# Fitting a nanobody to a Bradyrhizobium DUF1488 domain

A protein surface that mixes acids, bases, small polar groups and aromatic rings poses a problem of chemical matching. Polar groups that give up water need new partners, rings need something to lie against, and a charge that attracts one neighbor may repel the next. The site considered here, on a DUF1488 domain-containing protein from Bradyrhizobium, offered such a mixture across its strands and loops.

Target sequence: MIEFPNHSRSYDQTRRAVRFWGHDSAIEASFFIDEGALKRIQPDARPDESGFLNAFDSNRDAICAAAARIYVRGSRGSYNLVAANF

Starting nanobody (VHH): EVQLQASGGGLVQAGGSLRLSCAASRSLSNVFKSGWYRQAPGKQRELVASIFGPGDTYYPDSVKGRFAISRDNAENTVYLQMNSLKPEDTAVYYCNTELPDDRRFWGQGTQVTVSS

Here is the predicted structure of the unmutated complex.
């Protein structure tokens, strides 16, 4: 079962997304949530890096739940969350 | 380009300690995440410790409480302190470093052997 035991995240300017990590025991999975998804979740988020990071932090539980739903053990190294996932 | 040099492996008795070092060829001030991984013969490579830019750490249950990762930005080095070593910790240990734009750099492995 994948878990999200820490609150580390960063804004990836190239992907225009917030990156975070899940852990399935000793397996590490990388996730990105794009700006569209963050605006879907929090429509009043400021459209800059700090605004998207704040939207992520304020909605972390829902975002991690969505990440857990798309996670497939061993199938790929990174996952993308988009507006359709919310 | 960043080159990572892992060192500090060796032979140690069960219950002993080792400190692994992962030295970078240049400054890592923009590092988003560094990690230590291990691979035993016939097994998949597994994470043993991560340290993130803010200083948060993660350890799987198999090593939690026994291993500690740390970072020294002035020395461009990431450490893994391994205490209370067990024979099942025997593996080749690898370090990596990730930048915010998903660039990853890996070091050469260093052998850790824990005898009973």
């Amino acid at each position: 079962m994948i878990e999200f035991p820490n609150h580390s995240r960063s804004y990836d300017q190239t992907r225009r997304a917030v990156r975070f990590w899940g852990h399935d025991s000793a397996i590490e999975a990388s996730f990105f949530i794009d700006e569209g998804a963050l605006k879907r979740i929090q429509p009043d988020a400021r459209p800059d890096e700090s605004g998207f990071l704040n939207a992520f932090d304020s909605n972390r539980d829902a975002i991690c739940a969505a990440a857990a739903r798309i996670y497939v053990r061993g199938s790929r190294g990174s996952y993308n969350l988009v507006a359709a996932n919310f | 380009e960043v080159q990572l040099q892992a060192s500090g492996g060796g032979l140690v008795q069960a219950g002993g300690s080792l400190r692994l070092s992962c030295a970078a060829s240049r400054s890592l001030s923009n590092v988003f995440k560094s990690g230590w991984y291990r691979q035993a013969p016939g097994k998949q490579r597994e994470l043993v410790a991560s340290i993130f830019g803010p200083g948060d750490t993660y350890y799987p249950d198999s090593v939690k409480g026994r291993f500690a990762i740390s970072r020294d930005n002035a020395e461009n080095t990431v450490y893994l302190q391994m205490n209370s070593l067990k024979p099942e910790d025997t593996a080749v240990y690898y370090c990596n470093t990730e930048l915010p734009d998903d660039r990853r750099f890996w070091g050469q492995g260093t052998q850790v052997t824990v005898s009973s």

All structures and binding effects were computational predictions, with no experimental measurement behind them. Each trial made one replacement in the working design, the best design up to that point. Numbering is sequential along each chain and follows no antibody scheme. Target residues are always identified as such, and all others belong to the nanobody.

## Trial 1: Y58H

Tyr58 in CDR2 was replaced by the smaller, more polar histidine. The starting design had no reliable pose, so the tyrosine's contacts were unknown. The variant underperformed in silico. It too lacked a dependable pose, leaving no structural explanation.

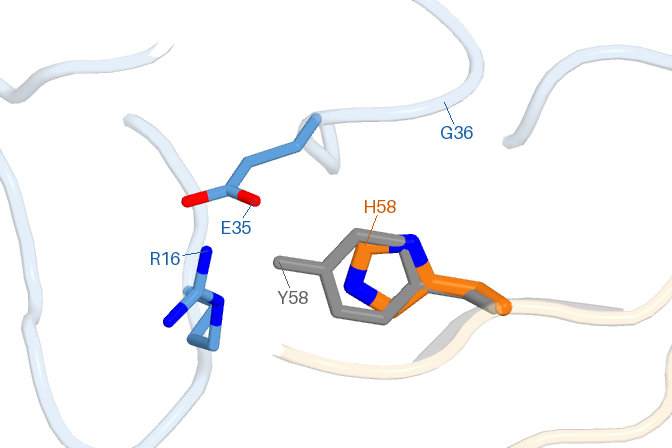
Y58H near target Arg16, Glu35 and Gly36, with the old binder laid onto the new pose, the old side chain gray, the new one orange and target residues blue. Each close-up shows one of several predicted models, with close polar atoms joined by dashes; some don't hold up in repeat predictions, and the text doesn't count them.

## Trial 2: T57H

The neighboring Thr57, likewise without assignable contacts, became histidine. This variant was far superior by the score and became the working design. A credible pose emerged, with the His57 backbone hydrogen-bonded to target Asn6. Since that bond did not involve the side chain, histidine may have acted indirectly, by favoring a suitable CDR2 conformation.

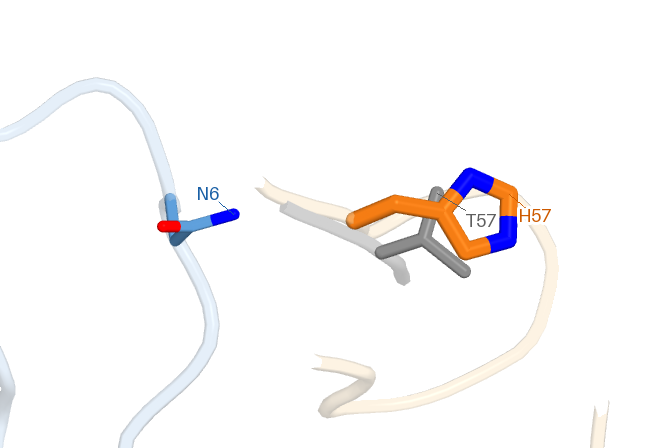
T57H beside target Asn6.

## Trial 3: F52H

Phe52 in CDR2, which rested against target Asn6, Ser8, Trp21 and His23, was changed to histidine. The variant underperformed in silico by a wide margin. His52 kept three of those partners and hydrogen-bonded to target Asn6 and Ser8, but no longer packed against target His23. Phe32 and Leu47 also lost packing. Hydrogen bonds apparently could not substitute for the fit of a larger, nonpolar ring.

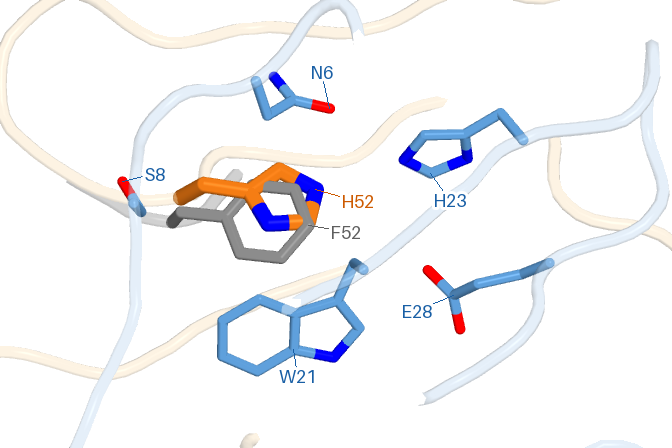
F52H among target Asn6, Ser8, Trp21, His23 and Glu28.

## Trial 4: F32E

In CDR1, Phe32 lay across target Ser8, Arg9, Ser10, Arg19 and Trp21. Glutamate in its place outperformed the working design in silico and was carried forward with His57.

Glu32 still touched target Trp21, while forming a hydrogen bond to target Ser10 and a salt bridge with target Arg19. Target Glu28 lost Tyr37 as a partner but gained Lys33 and Ser50. A carboxylate probably suited the nearby hydroxyl and positive charge better than a ring that could only cover them.

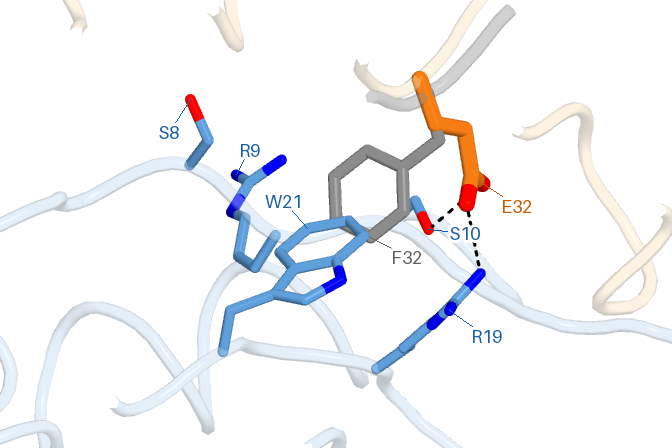
F32E with target Ser8, Arg9, Ser10, Arg19 and Trp21.

## Trial 5: P100E

Pro100 in CDR3 had no consistent contact with the target and was replaced by glutamate. By the score, the result was inferior. Glu100 only grazed target Asp12, and Asp102 replaced Asp101 as the like charge near that residue. Losing proline's restraint on the backbone may have unsettled the loop for little return.

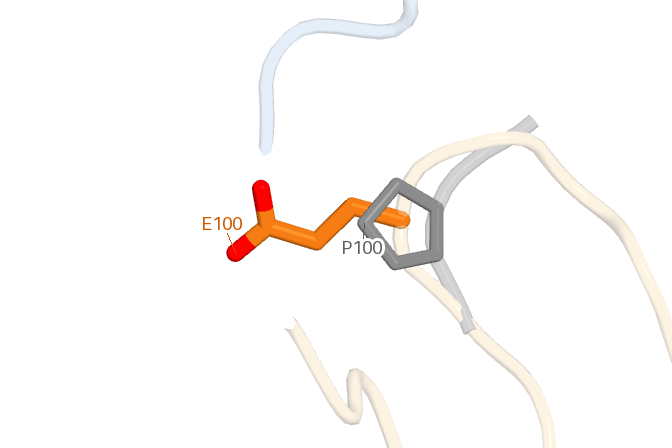
P100E, with no target residue close enough to be drawn.

## Trial 6: D102G

Asp102 in CDR3 formed salt bridges with target Arg15 and Arg19. With glycine there, the design heavily underperformed in silico. Gly102 made only glancing contact with those arginines and target Asp12. Removing the acid that paired with both positive charges was the likely cost, perhaps compounded by glycine's flexibility.

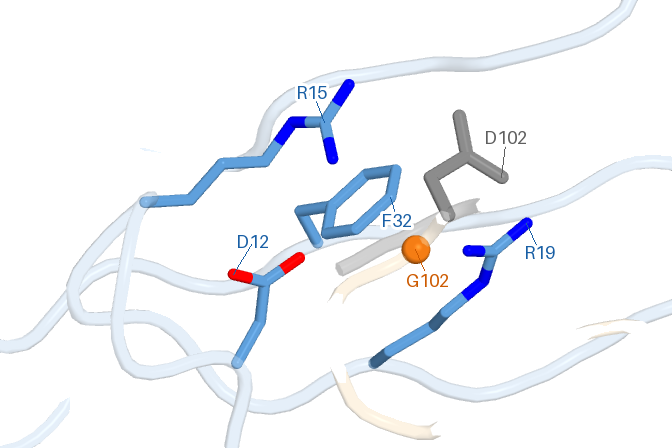
D102G near target Asp12, Arg15, Arg19 and Phe32.

## Trial 7: F52K

Lysine was tried in place of Phe52, the ring seated against target Asn6, Ser8, Trp21 and His23. It proved far inferior by the score. No trustworthy pose remained, so new contacts could not be assigned. A flexible, charged chain was presumably a poor substitute for a flat, nonpolar surface.

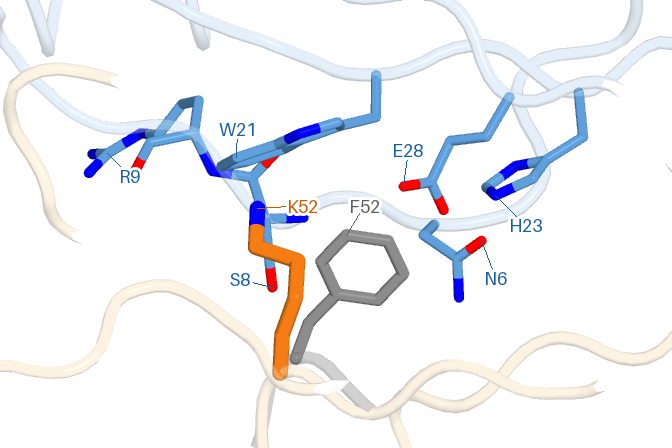
F52K laid onto the earlier design's pose, with target Asn6, Ser8, Arg9, Trp21, His23 and Glu28.

## Trial 8: S50N

Ser50 in CDR2, hydrogen-bonded to target Glu28, was enlarged to asparagine. In silico, the variant underperformed badly. Asn50 bonded to target His23 instead. Although Tyr37 regained its bond to target Glu28, Lys33 and Leu47 stopped packing there, and Asp56 lost its bond to target Asn6. The position seemed to need a short hydroxyl, with the larger amide disturbing its neighbors.

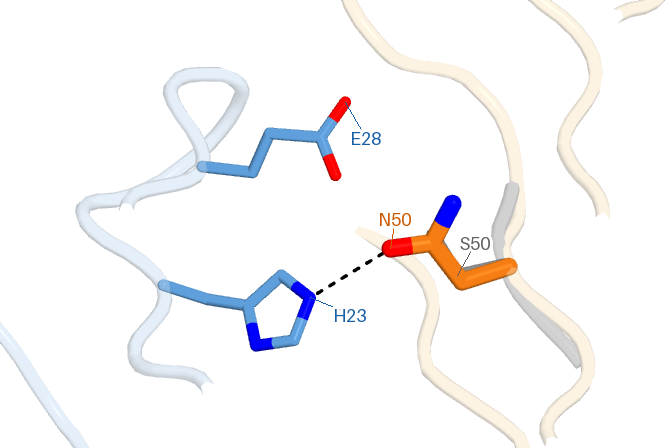
S50N beside target His23 and Glu28.

## Trial 9: P54D

Pro54 in CDR2, which made no lasting target contact, was replaced by aspartate. The variant greatly outperformed the working design in silico and succeeded it, now carrying Glu32, Asp54 and His57.

Asp54 packed against target Ser8 and hydrogen-bonded to it, while Asp56 gave up its own bond to that serine. Elsewhere, Tyr37 bonded to target Glu28, and Glu32 packed against target Ser10 and approached target Asp12. Phe52 lost contact with target His23, and Asp102 its bridge to target Arg19. A short acceptor well placed for the serine probably helped, though releasing proline's backbone constraint may also have contributed.

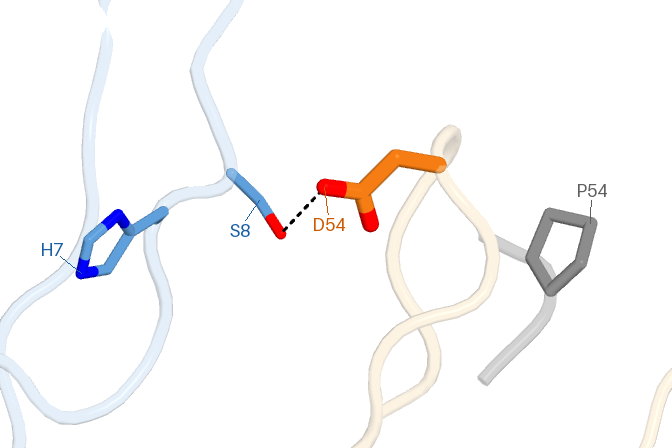
P54D near target His7 and Ser8, with the old binder laid onto the new pose.

## Trial 10: Y58R

In the working design, Tyr58 lay against target Pro5 and His23 and hydrogen-bonded to the backbone of target Ser25. Arginine at this position was markedly inferior by the score, and the complex no longer had a reliable pose. Tyrosine's combination of a broad ring and a terminal hydroxyl probably mattered, since neither arginine nor the earlier histidine supplied it.

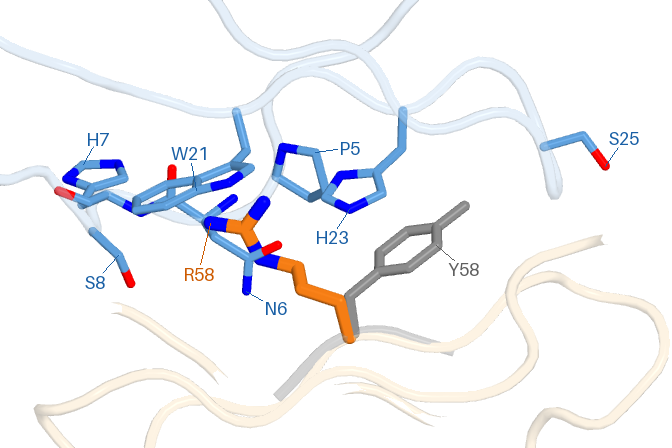
Y58R laid onto the earlier design's pose, with target Pro5, Asn6, His7, Ser8, Trp21, His23 and Ser25.

## Trial 11: F52Q

Phe52, now packed against target Asn6, Ser8 and Trp21, was exchanged for glutamine. The design underperformed in silico by a large amount. Gln52 touched the same residues, but Ser50 lost its bond to target Glu28, and Asp56 and His57 lost theirs to target Asn6, with Asp56 turning to the backbone of target His7. This suggested that the ring also held the surrounding loop in position.

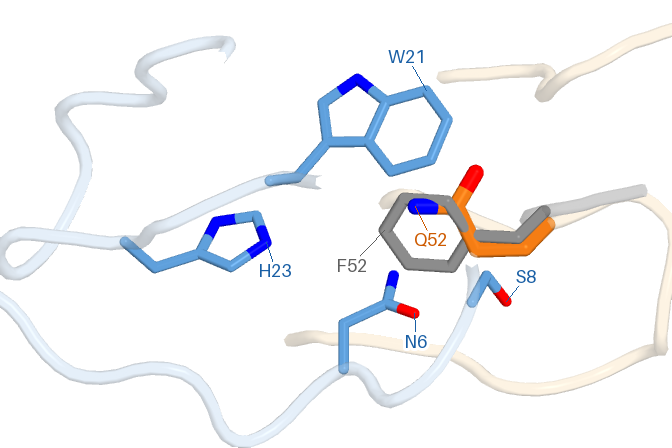
F52Q among target Asn6, Ser8, Trp21 and His23.

## Trial 12: D102K

Asp102 bridged to target Arg15 but also sat near the like charge of target Asp12. Lysine reversed its charge, and the score placed the variant far below the working design. Lys102 formed a salt bridge with target Asp12 and packed against target Arg19 and target Phe32. However, it lost target Arg15 and brought a positive charge close to target Arg19. Together with the glycine result, this implied that pairing with arginine mattered more than relieving repulsion between the acids.

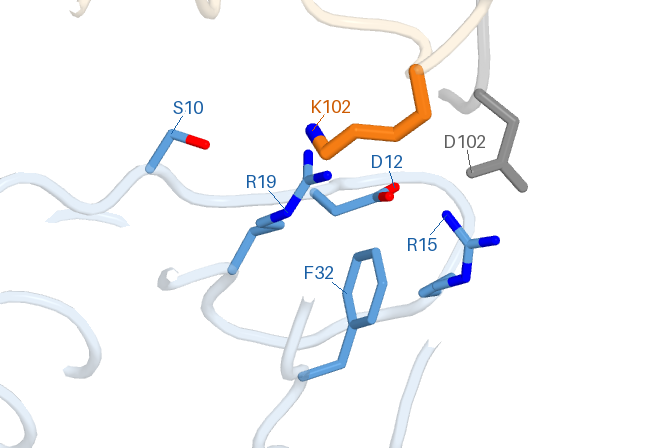
D102K with target Ser10, Asp12, Arg15, Arg19 and Phe32.

## Trial 13: P100Q

Pro100, by now just brushing target Asp12, was changed to glutamine. This variant underperformed in silico. Gln100 gained a hydrogen bond to the backbone of target Tyr11, while Asp101 lost its backbone bond to target Asp12. Because neutral glutamine and acidic glutamate both fell short, loop shape was a likelier explanation than charge.

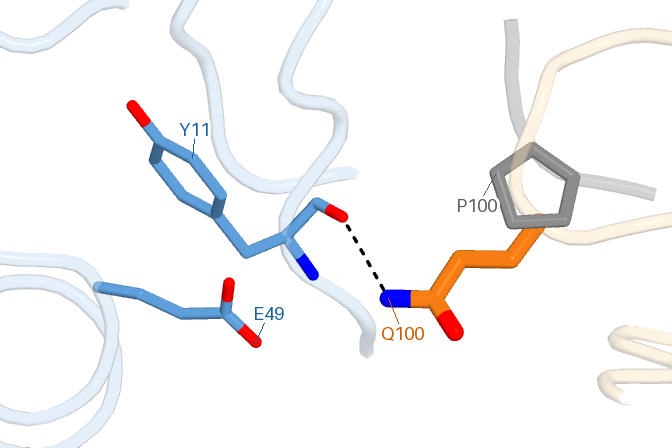
P100Q near target Tyr11 and Glu49.

## Trial 14: E98L

Glu98 in CDR3 formed a salt bridge with target Arg19 while lying near target Glu28, another acid. Its replacement by leucine was inferior by the score. Leu98 packed against target Trp21, but both position 98 and Glu32 lost their bridges to target Arg19, and Asp102 took over that role. The added nonpolar contact apparently did not repay the disrupted charge pairing.

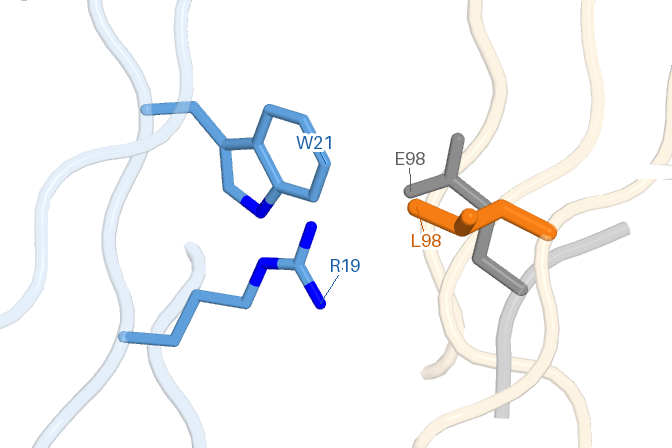
E98L beside target Arg19 and Trp21.

## Trial 15: F52L

Leucine, nonpolar but not aromatic, replaced Phe52 against target Asn6, Ser8 and Trp21. The variant strongly underperformed in silico. Leu52 retained those partners, yet Ser50 lost its bond to target Glu28 and Asp54 its packing against target Ser8. Hydrophobicity alone thus seemed insufficient, and the ring's size and flatness probably counted too.

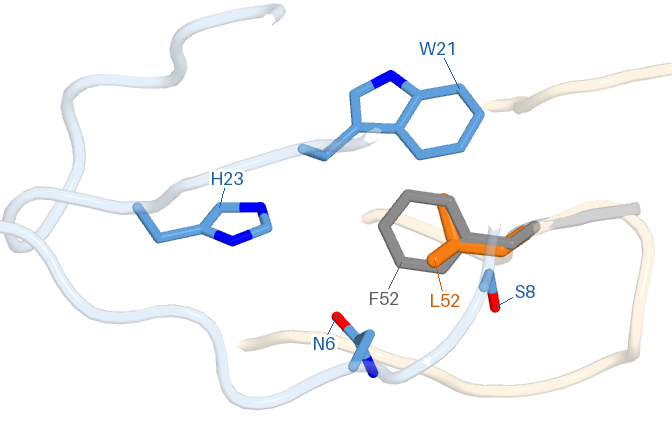
F52L among target Asn6, Ser8, Trp21 and His23.

## Trial 16: E32F

Glu32 was returned to the original phenylalanine. The glutamate had hydrogen-bonded to target Ser10, bridged to target Arg19 and touched target Trp21, while lying near target Asp12. By the score, the reversion was far inferior.

Phe32 again spread over target Ser8, Arg9, Ser10, Arg19 and Trp21, without the polar bonds. Hydrogen bonds from Ser50 to target Glu28 and from the Asp101 backbone to target Asp12 also disappeared. Glutamate was therefore favored both with and without Asp54, probably because specific pairing outweighed broader coverage.

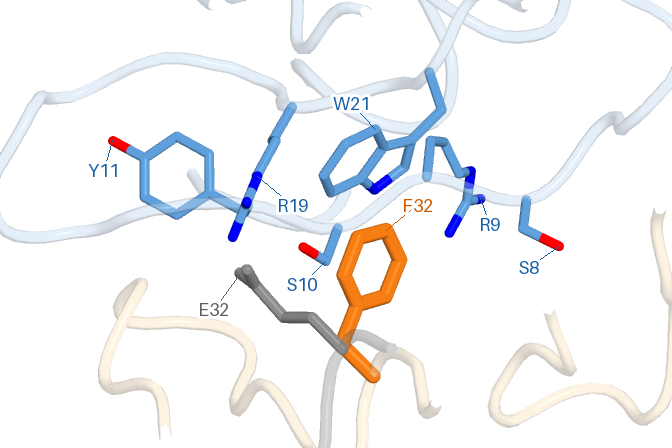
E32F with target Ser8, Arg9, Ser10, Tyr11, Arg19 and Trp21.

## Trial 17: R104K

Arg104 in CDR3, which sat close to the like charge of target Arg19, became lysine. The two designs performed about equally in silico, and the working design was kept. Lys104 remained near the same arginine. The replacement preserved the positive charge, which may explain why so little changed.

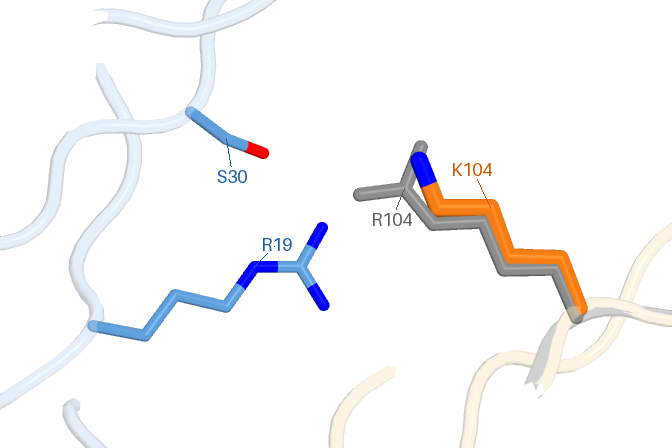
R104K near target Arg19 and Ser30.

## What this target wants from a binder

The best design came from trial 9 and combined T57H, F32E and P54D. It was far superior to the start by the score, with a confidently predicted interface.

Final nanobody: EVQLQASGGGLVQAGGSLRLSCAASRSLSNVEKSGWYRQAPGKQRELVASIFGDGDHYYPDSVKGRFAISRDNAENTVYLQMNSLKPEDTAVYYCNTELPDDRRFWGQGTQVTVSS

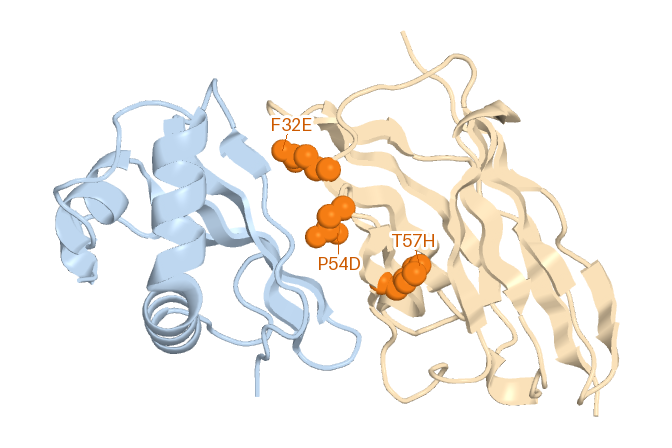
The whole final complex, with the target pale blue, the binder pale orange and the side chains that differ from the start as orange spheres.

The predictions favored a CDR2 built around two aromatic side chains: Phe52 against target Asn6, Ser8 and Trp21, and Tyr58 against target Pro5 and His23, with a bond to the target Ser25 backbone. Around them, they favored a small hydroxyl at position 50 for target Glu28, aspartate at 54 for target Ser8, and histidine at 57, whose benefit the contacts did not fully explain.

Facing the target's arginines, the predictions favored acids: Glu32 and Glu98 for target Arg19, and Asp102 for target Arg15, even with like charges nearby. Proline was preferred at 100, while arginine and lysine served similarly at 104. Other modelled contacts went untested, including Lys33 and Tyr37 with target Glu28, Asp101 with target Thr14, and framework residues Glu46, Leu47 and Pro60 with target Ala26.

The changes to avoid, on these predictions, were replacing the rings at 52 and 58, enlarging Ser50, exchanging Pro100 for a long polar side chain, and removing or reversing the acids that paired with the target's arginines.